The target is an RNA polymerase alpha subunit C-terminal domain-containing protein from Flammeovirga, possibly just one domain of it: MLEYSKIILKKVSFDRHLFLKELRKSLGILSINEVLSLRSWGKITFPKFAFMIQNECNKQISTYALVG

The starting binder is a nanobody (VHH): QVQLQESGGGLVQAGGSLRLSCAASGSISSRAVTTWYRQAPGKQREWVATMFRDGVIAYASSVEGRFTLSRDNAKNTVYLQMNSLKPEDTAVYYCNLIQGGIRYWGQGTQVTVSS

Predicted complex (target, then binder):
Amino acid sequence: MLEYSKIILKKVSFDRHLFLKELRKSLGILSINEVLSLRSWGKITFPKFAFMIQNECNKQISTYALVG
Amino acid sequence: QVQLQESGGGLVQAGGSLRLSCAASGSISSRAVTTWYRQAPGKQREWVATMFRDGVIAYASSVEGRFTLSRDNAKNTVYLQMNSLKPEDTAVYYCNLIQGGIRYWGQGTQVTVSS
């Protein structure tokens, strides 16, 4: 669930490695609409991780596009 | 069974616009997934934009706000309107269609954006 993922990401935002780990776990379970929402919200909420968030979300969206 | 042909590429100055077309030789399903990819020389293929089977459209962050994907099922054609073009948009653009469990690719159209 997207709201749960937002809570987790806020809690781990102190550490880049933990943030990336939890971001990837969230992306593995979120729907396409939730990933799009996470991308927009995350870039605003965590500007220091904006490029990481953008890159990981774009990868997940492209995976959904490949699967159909 | 379905063949895709891209057109509309060419040379354009930075800041310009192009509209790419991807014409299908047969019907495009209302539930088809349609995607544009691009590949610059020496680089990996990059996802650009997708219309998913429920009609949701997603764009890569690098093109969002500048590119618009649309589809005209009556004409069996997918479009990519590209505005505010930049030299980094230079690539061969490929159309992809997934329907009925089968993936179809076009041959690509060259887009060159000069500075």

The site is mostly helical, comprising target I32, L36, R39 and residues between Q54 and the terminal G68. Numbering runs sequentially along each chain and follows no antibody scheme.

In the binder's CDR2, F52 lies against target I32, I61, Y64 and A65, while the backbone of binder Y59 hydrogen-bonds to target R39. Binder R103 in CDR3 holds target L66, and the framework contributes through W47, S61 and E64.

All structures and binding changes here are computed predictions, with nothing measured experimentally. Each mutant is built from and compared with the reference, the best design so far.

What do F52L, I98R and R103H do to the starting design?

Result: The mutant is predicted to bind far more weakly. Leucine replaces the aromatic ring on the target's hydrophobic patch, and two CDR3 residues change near target L66. The complex cannot be modelled reliably, so the new contacts are unknown.

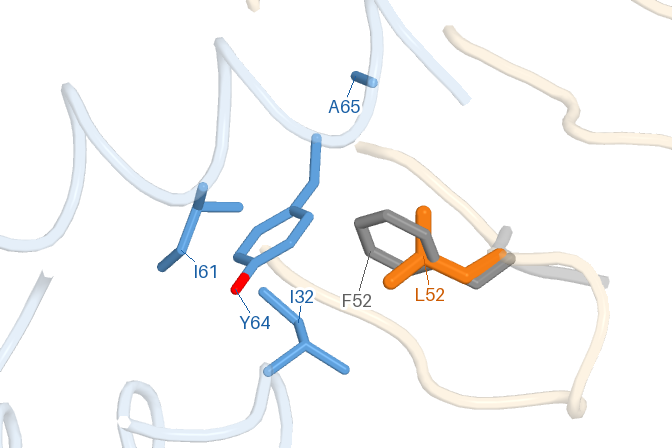
F52L beside target I32, I61, Y64 and A65, with the old side chain gray, the new one orange and target residues blue. Each close-up shows one of several predicted models, with close polar atoms joined by dashes; only those that persist from model to model count as bonds in the text.

What if I98R and R103H are made without F52L?

Result: Predicted binding is about the same, and the reference stays. Binder I98 only grazes the target, whereas R98 hydrogen-bonds to the backbone of target A65 and L66. Binder H103 keeps arginine's hold on target L66, but binder V33 and S61 lose contacts, perhaps offsetting the gain. The comparison points to F52L as the damaging change in the previous mutant.

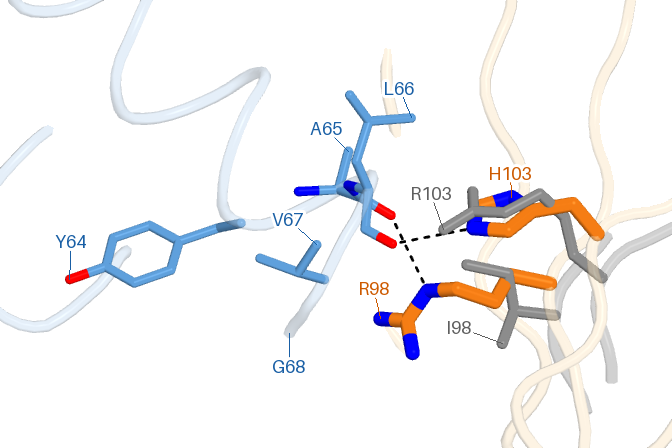
I98R and R103H beside target residues Y64 to G68.

How does F52L fare with Y59F and I98L?

Result: Much weaker binding is predicted, with no dependable placement of the binder. Phenylalanine could in principle keep the backbone bond from binder position 59 to target R39, so suspicion again falls on losing the binder's F52 ring.

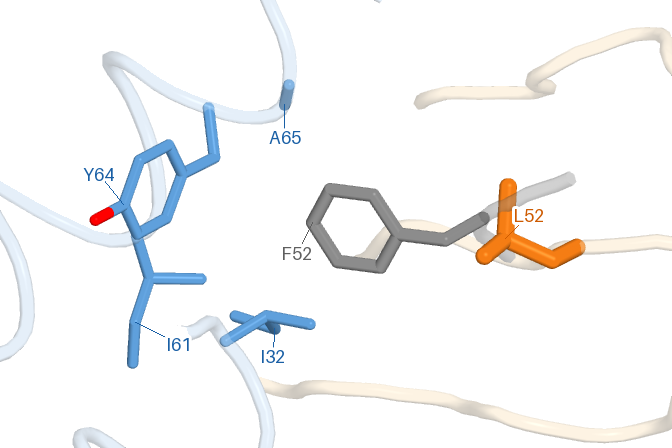
F52L laid onto the reference pose, near target I32, I61, Y64 and A65.

What follows from I98A and R103I?

Result: This pair is expected to bind far more weakly, and its pose is uncertain. Isoleucine has no side-chain donor to replace the hydrogen bond from binder R103 to the backbone of target L66. That may explain the loss, though I98A could contribute.

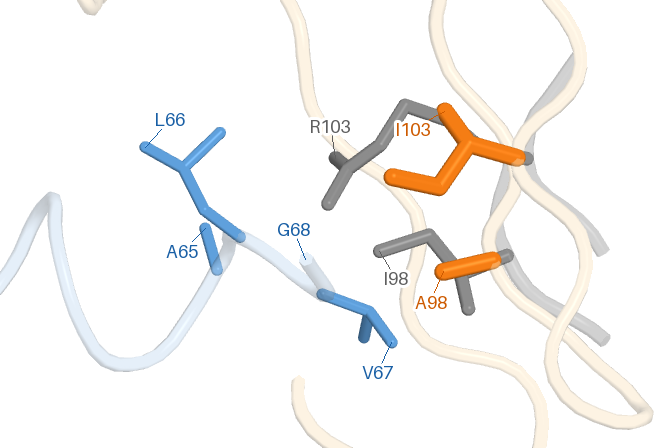
I98A and R103I beside target A65, L66, V67 and G68.

What happens when F52L, V56P and I98R are combined?

Result: The mutant is predicted to bind more tightly and becomes the reference, carrying all three mutations forward. The binder shifts, so that its L52 meets target I32, L36, I61 and Y64. Binder P56 rests on target L36, which valine only brushed, and binder R98 lies against target G68.

Binder A58 moves from target L36 to N58 and I61, and the backbone of binder I57 gains a hydrogen bond to target R39. Proline restricts the backbone and may shape CDR2 in a way that suits leucine.

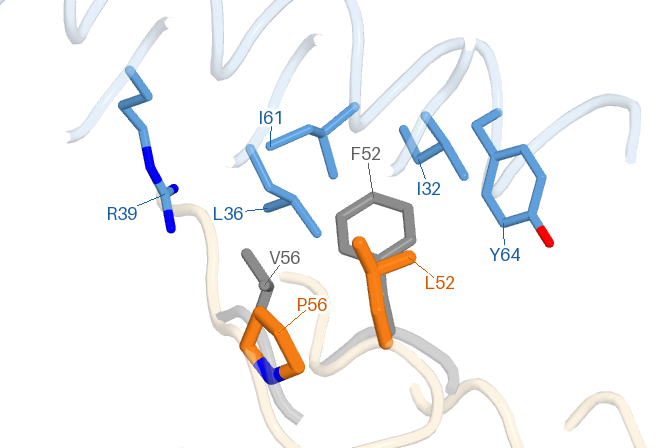
F52L and V56P near target I32, L36, R39, I61 and Y64, with the old binder laid onto the new pose.

What does the reversal P56V do alone?

Result: Predicted binding becomes far weaker, and no reliable pose remains. The proline therefore matters in this background, probably through its rigidity, its contact with target L36, or both. Every mutant so far that pairs binder L52 with V56 fares badly.

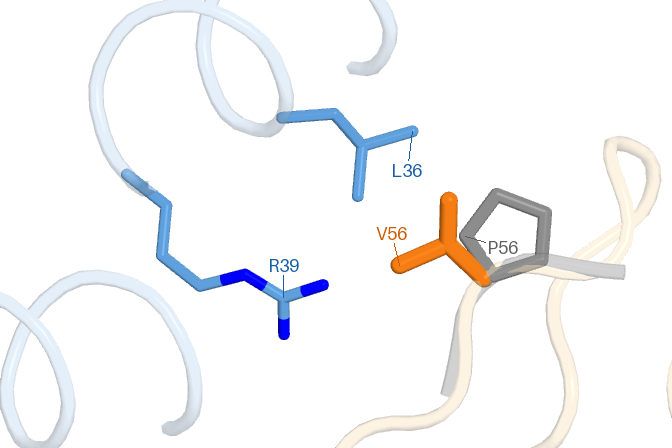
P56V laid onto the reference pose, near target L36 and R39.

How do R53L, P56Y and R98S affect binding?

Result: Together they are predicted to weaken it greatly. In the reference, binder R53 hardly reaches target Y64, while binder P56 and R98 contact target L36 and G68, respectively. Losing proline is a plausible cause, but there is no trustworthy mutant structure to check.

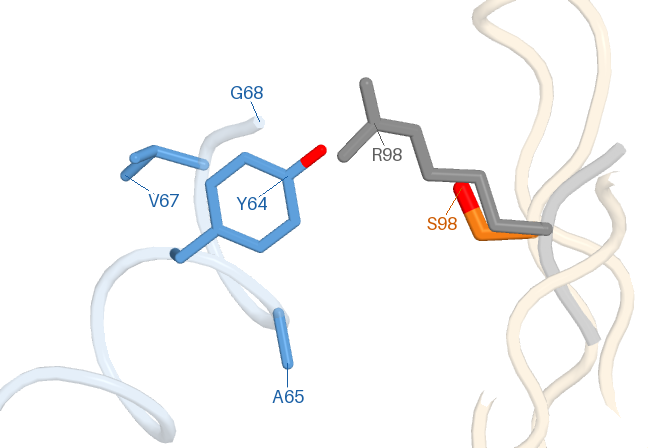
R98S laid onto the reference pose, near target Y64, A65, V67 and G68.

What comes of introducing three leucines, T50L, P56L and R103L?

Result: The mutant is modelled as binding far more weakly, with its placement unresolved. It adds bulk against target A65, removes the proline on target L36, and loses the arginine that bonds to the backbone of target A65 and L66. Any of these could be costly.

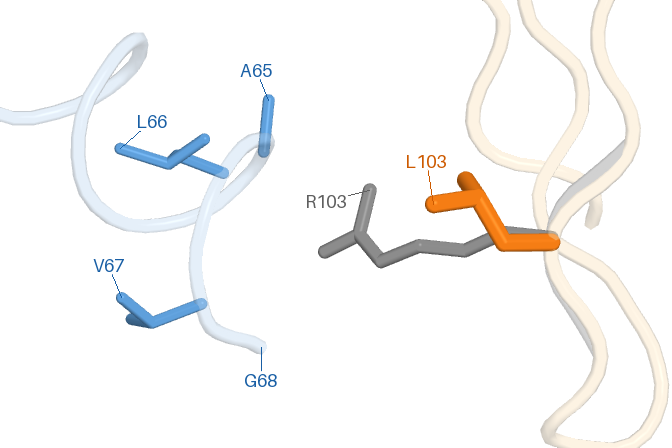
R103L laid onto the reference pose, near target A65, L66, V67 and G68.

What is the effect of L52Y, Y59N and R98N?

Result: Computed binding is much weaker. Tyrosine may be too large or polar for the place binder L52 occupies among target I32, L36, I61 and Y64, and asparagine lacks the reach of binder R98. Without a credible pose, both ideas remain conjecture.

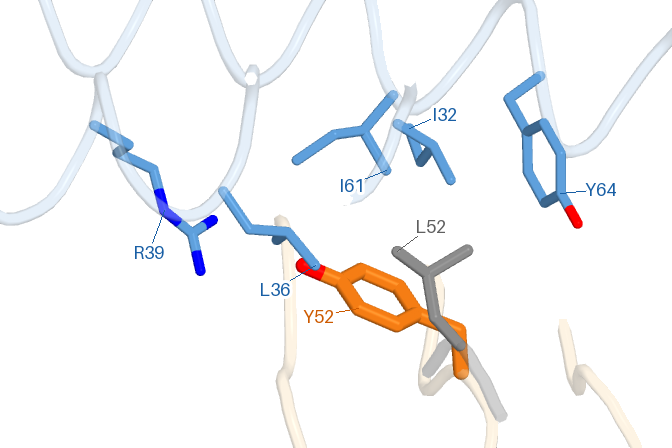
L52Y laid onto the reference pose, near target I32, L36, R39, I61 and Y64.

How does the binder respond to V33I, L52D and I57F?

Result: It is predicted to bind far more weakly and cannot be placed with confidence. Aspartate would bring a charge into the target's hydrophobic patch, which is usually costly. Added bulk at binder positions 33 and 57, which contact target A65 and R39 respectively, may also matter.

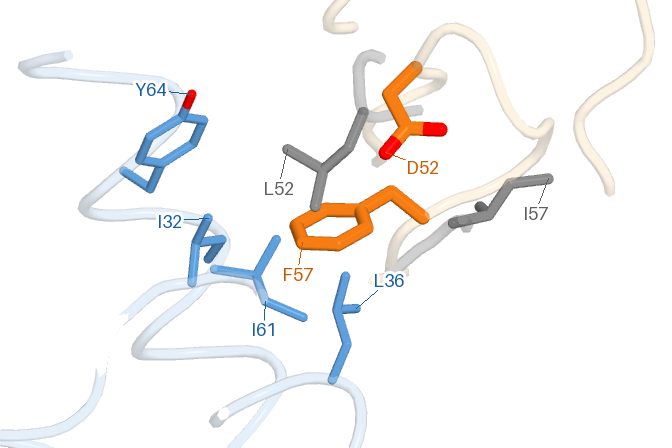
L52D and I57F laid onto the reference pose, near target I32, L36, I61 and Y64.

What does R103H do by itself?

Result: This mutant is predicted to bind far more tightly, so H103 joins the reference. Binder R103 hydrogen-bonds to the backbone of target A65 and L66, and histidine keeps the bond and the packing at L66 only.

Those contacts do not explain the gain. One possibility is that the compact ring eases crowding or repulsion near binder R98, which now bonds to the backbone of target Y64 and A65. Context seems to matter, since R103H with I98R makes little difference to the starting design.

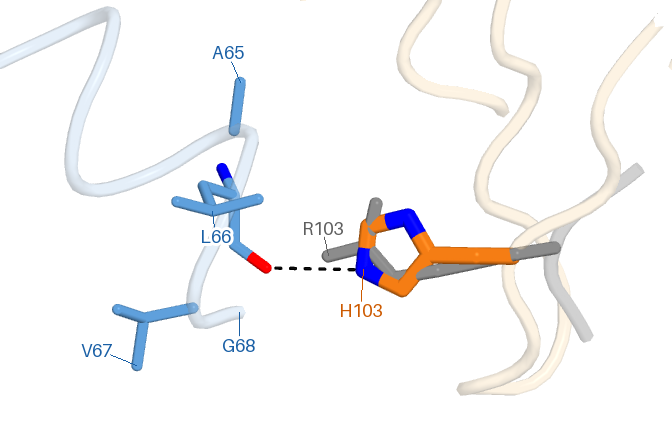
R103H beside target A65, L66, V67 and G68.

Where do I57Y, Y59G and R98Q lead?

Result: Far weaker binding is predicted, without a dependable structure. Binder I57 and Y59 bond through their backbones to target R39 and N58, and glycine may loosen that stretch. Glutamine may also fall short of the target backbone that binder R98 reaches.

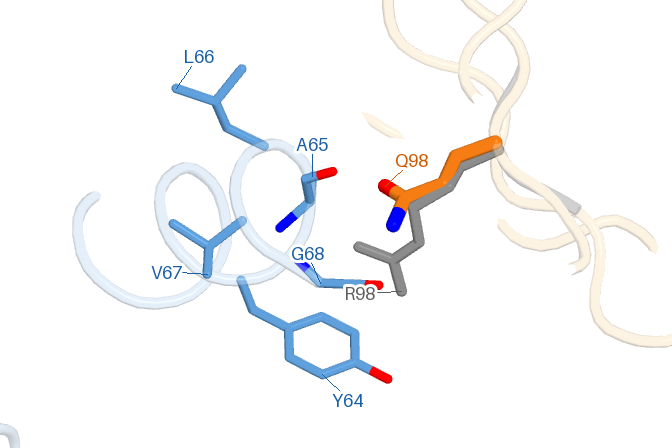
R98Q laid onto the reference pose, near target residues Y64 to G68.

What about R53P with I57T?

Result: The pair is expected to bind more tightly, and both mutations enter the reference. Binder R53 only skims target Y64, and proline there makes no lasting contact. Binder T57 keeps the backbone bond to target R39, while binder E64 gains a hydrogen bond to target N58. The benefit may come through loop shape, but neither mutation can be credited separately.

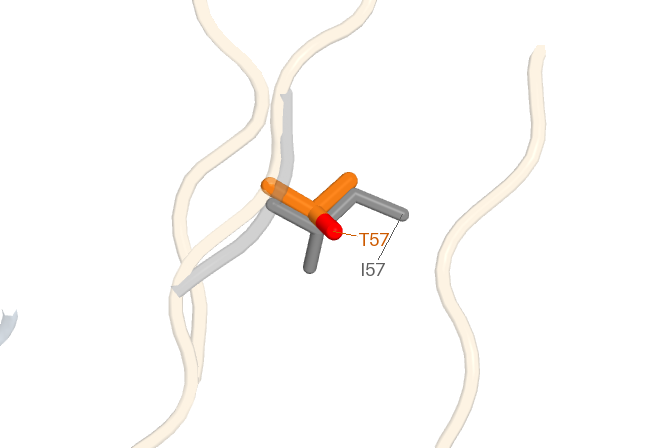
I57T in close-up, with no target residue near enough to draw.

How does the single mutation L52S fare?

Result: It is predicted to make binding much weaker. Binder L52 touches target I32, L36, I61 and Y64, whereas serine reaches only L36. The pose shifts, and although framework Y37 and W47 gain contacts, binder V33 and T50 leave target A65 and binder T57 loses its bond to target R39. A small polar side chain seems unable to anchor CDR2 on this patch.

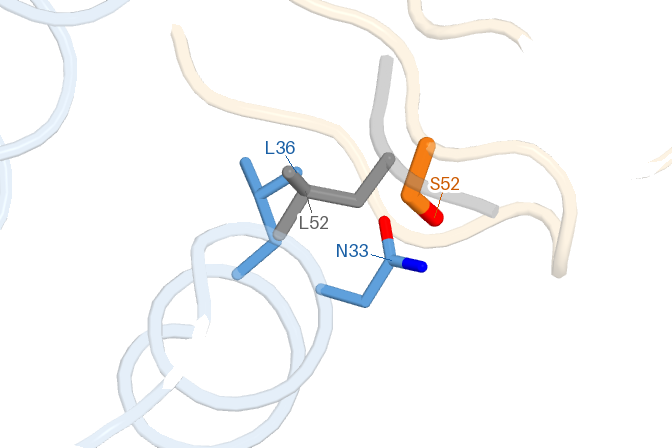
L52S near target N33 and L36, with the old binder laid onto the new pose.

What do T57I, A58V and Y59D do together?

Result: The mutant is predicted to bind far more weakly, and its contacts are uncertain. Earlier references tolerate isoleucine at binder position 57, making the other changes likelier causes. Valine may crowd target N58 and I61, where binder A58 sits, and aspartate may disturb the neighboring backbone bond to target N58.

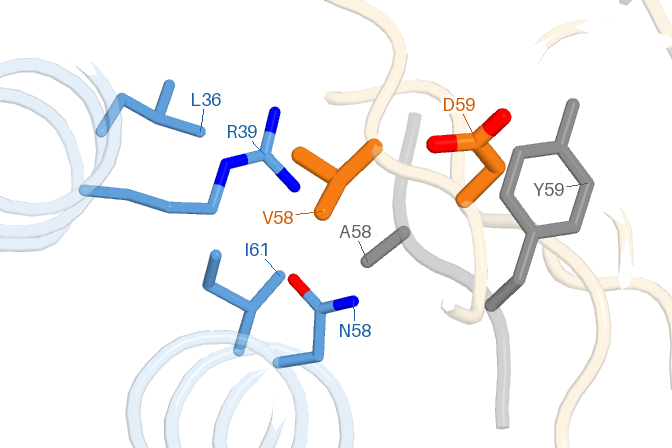
A58V and Y59D beside target L36, R39, N58 and I61.

What is the outcome of L52K with H103S?

Result: Modelled binding weakens sharply, and no clear pose emerges. Lysine would put a charge on the hydrophobic patch, while serine offers little of the surface that binder H103 presents to target L66. The two effects cannot be separated.

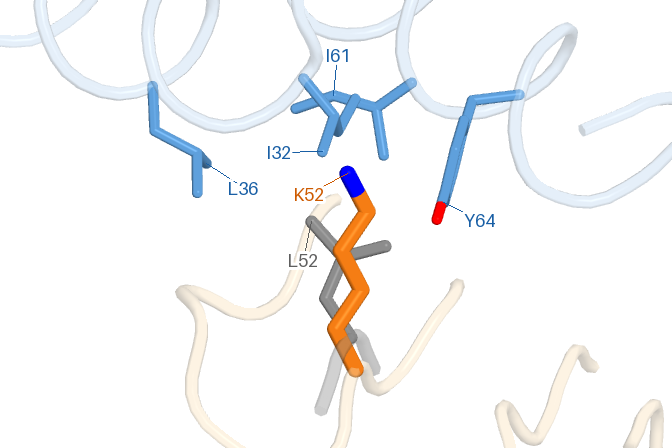
L52K laid onto the reference pose, near target I32, L36, I61 and Y64.

How do the aromatic mutations V33Y, L52F and H103F perform?

Result: The binder is expected to bind far more weakly, with no reliable placement. Tyrosine may crowd target A65, and phenylalanine lacks histidine's hydrogen-bonding nitrogens near target L66. Binder F52 serves in the starting design, but whether it suits the shifted pose is not tested alone.

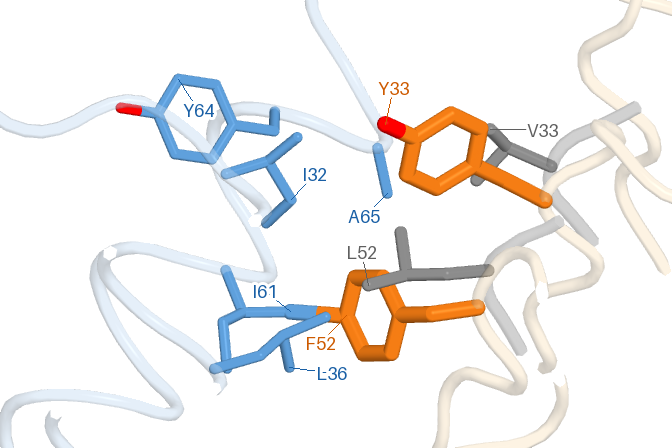
L52F and V33Y beside target I32, L36, I61, Y64 and A65.

What happens with V33G and Y59F?

Result: Much weaker binding is predicted. Binder F59 retains the backbone bond to target N58, but glycine gives up valine's contact with target A65. Binder T50 also leaves target I61 and A65, and binder R98 loses its bond to target Y64. The contacts implicate V33G, although it is not isolated.

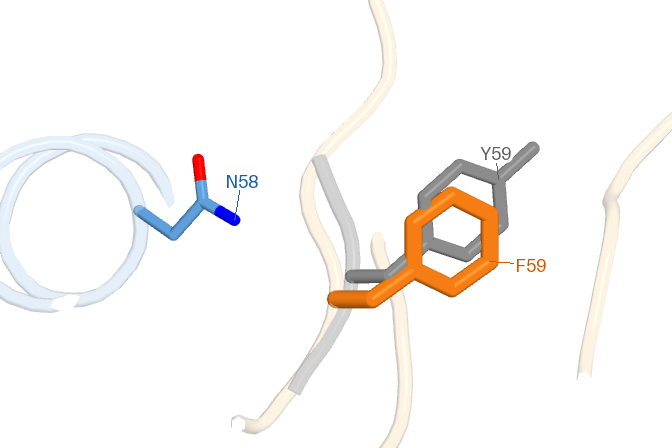
Y59F beside target N58.

The best design overall carries F52L, R53P, V56P, I57T, I98R and R103H, and is predicted to bind far more tightly than the start, with a confidently modelled interface: QVQLQESGGGLVQAGGSLRLSCAASGSISSRAVTTWYRQAPGKQREWVATMLPDGPTAYASSVEGRFTLSRDNAKNTVYLQMNSLKPEDTAVYYCNLRQGGIHYWGQGTQVTVSS

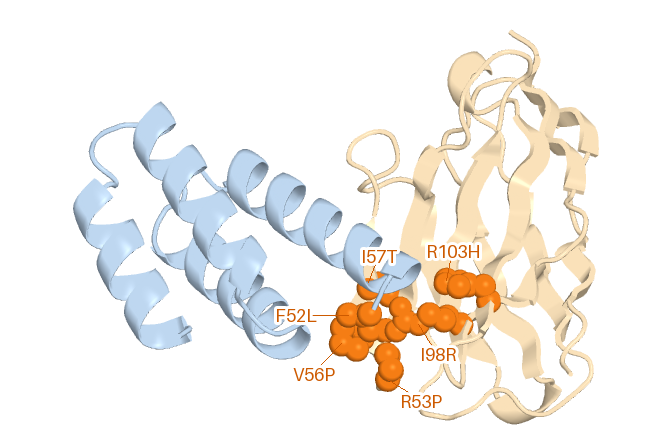
The whole final complex, with the target pale blue, the binder pale orange and side chains that differ from the start as orange spheres.

Against this target, the predictions favor a hydrophobic anchor at binder position 52, seated among target I32, L36, I61 and Y64. Leucine serves well when paired with binder P56 on target L36. In CDR3 they favor R98, donating hydrogen bonds to the backbone of target Y64 and A65, alongside binder H103, which both bonds to and rests on target L66.

Around these, the favored binder has modest side chains: V33 and T50 against target A65, and binder A58 against target N58 and I61. Binder T57 and Y59 offer backbone bonds to target R39 and N58, framework W47 and E64 add support, and binder P53 is favored together with T57.

The clearest things to avoid in the binder are serine at position 52 and leucine there with valine at 56. Less certainly, because these changes come in combinations, the predictions also disfavor charge at 52, glycine or extra bulk at 33, larger residues at 50 and 58, and replacing R98 or H103 with side chains that give up their reach, packing or hydrogen bonds.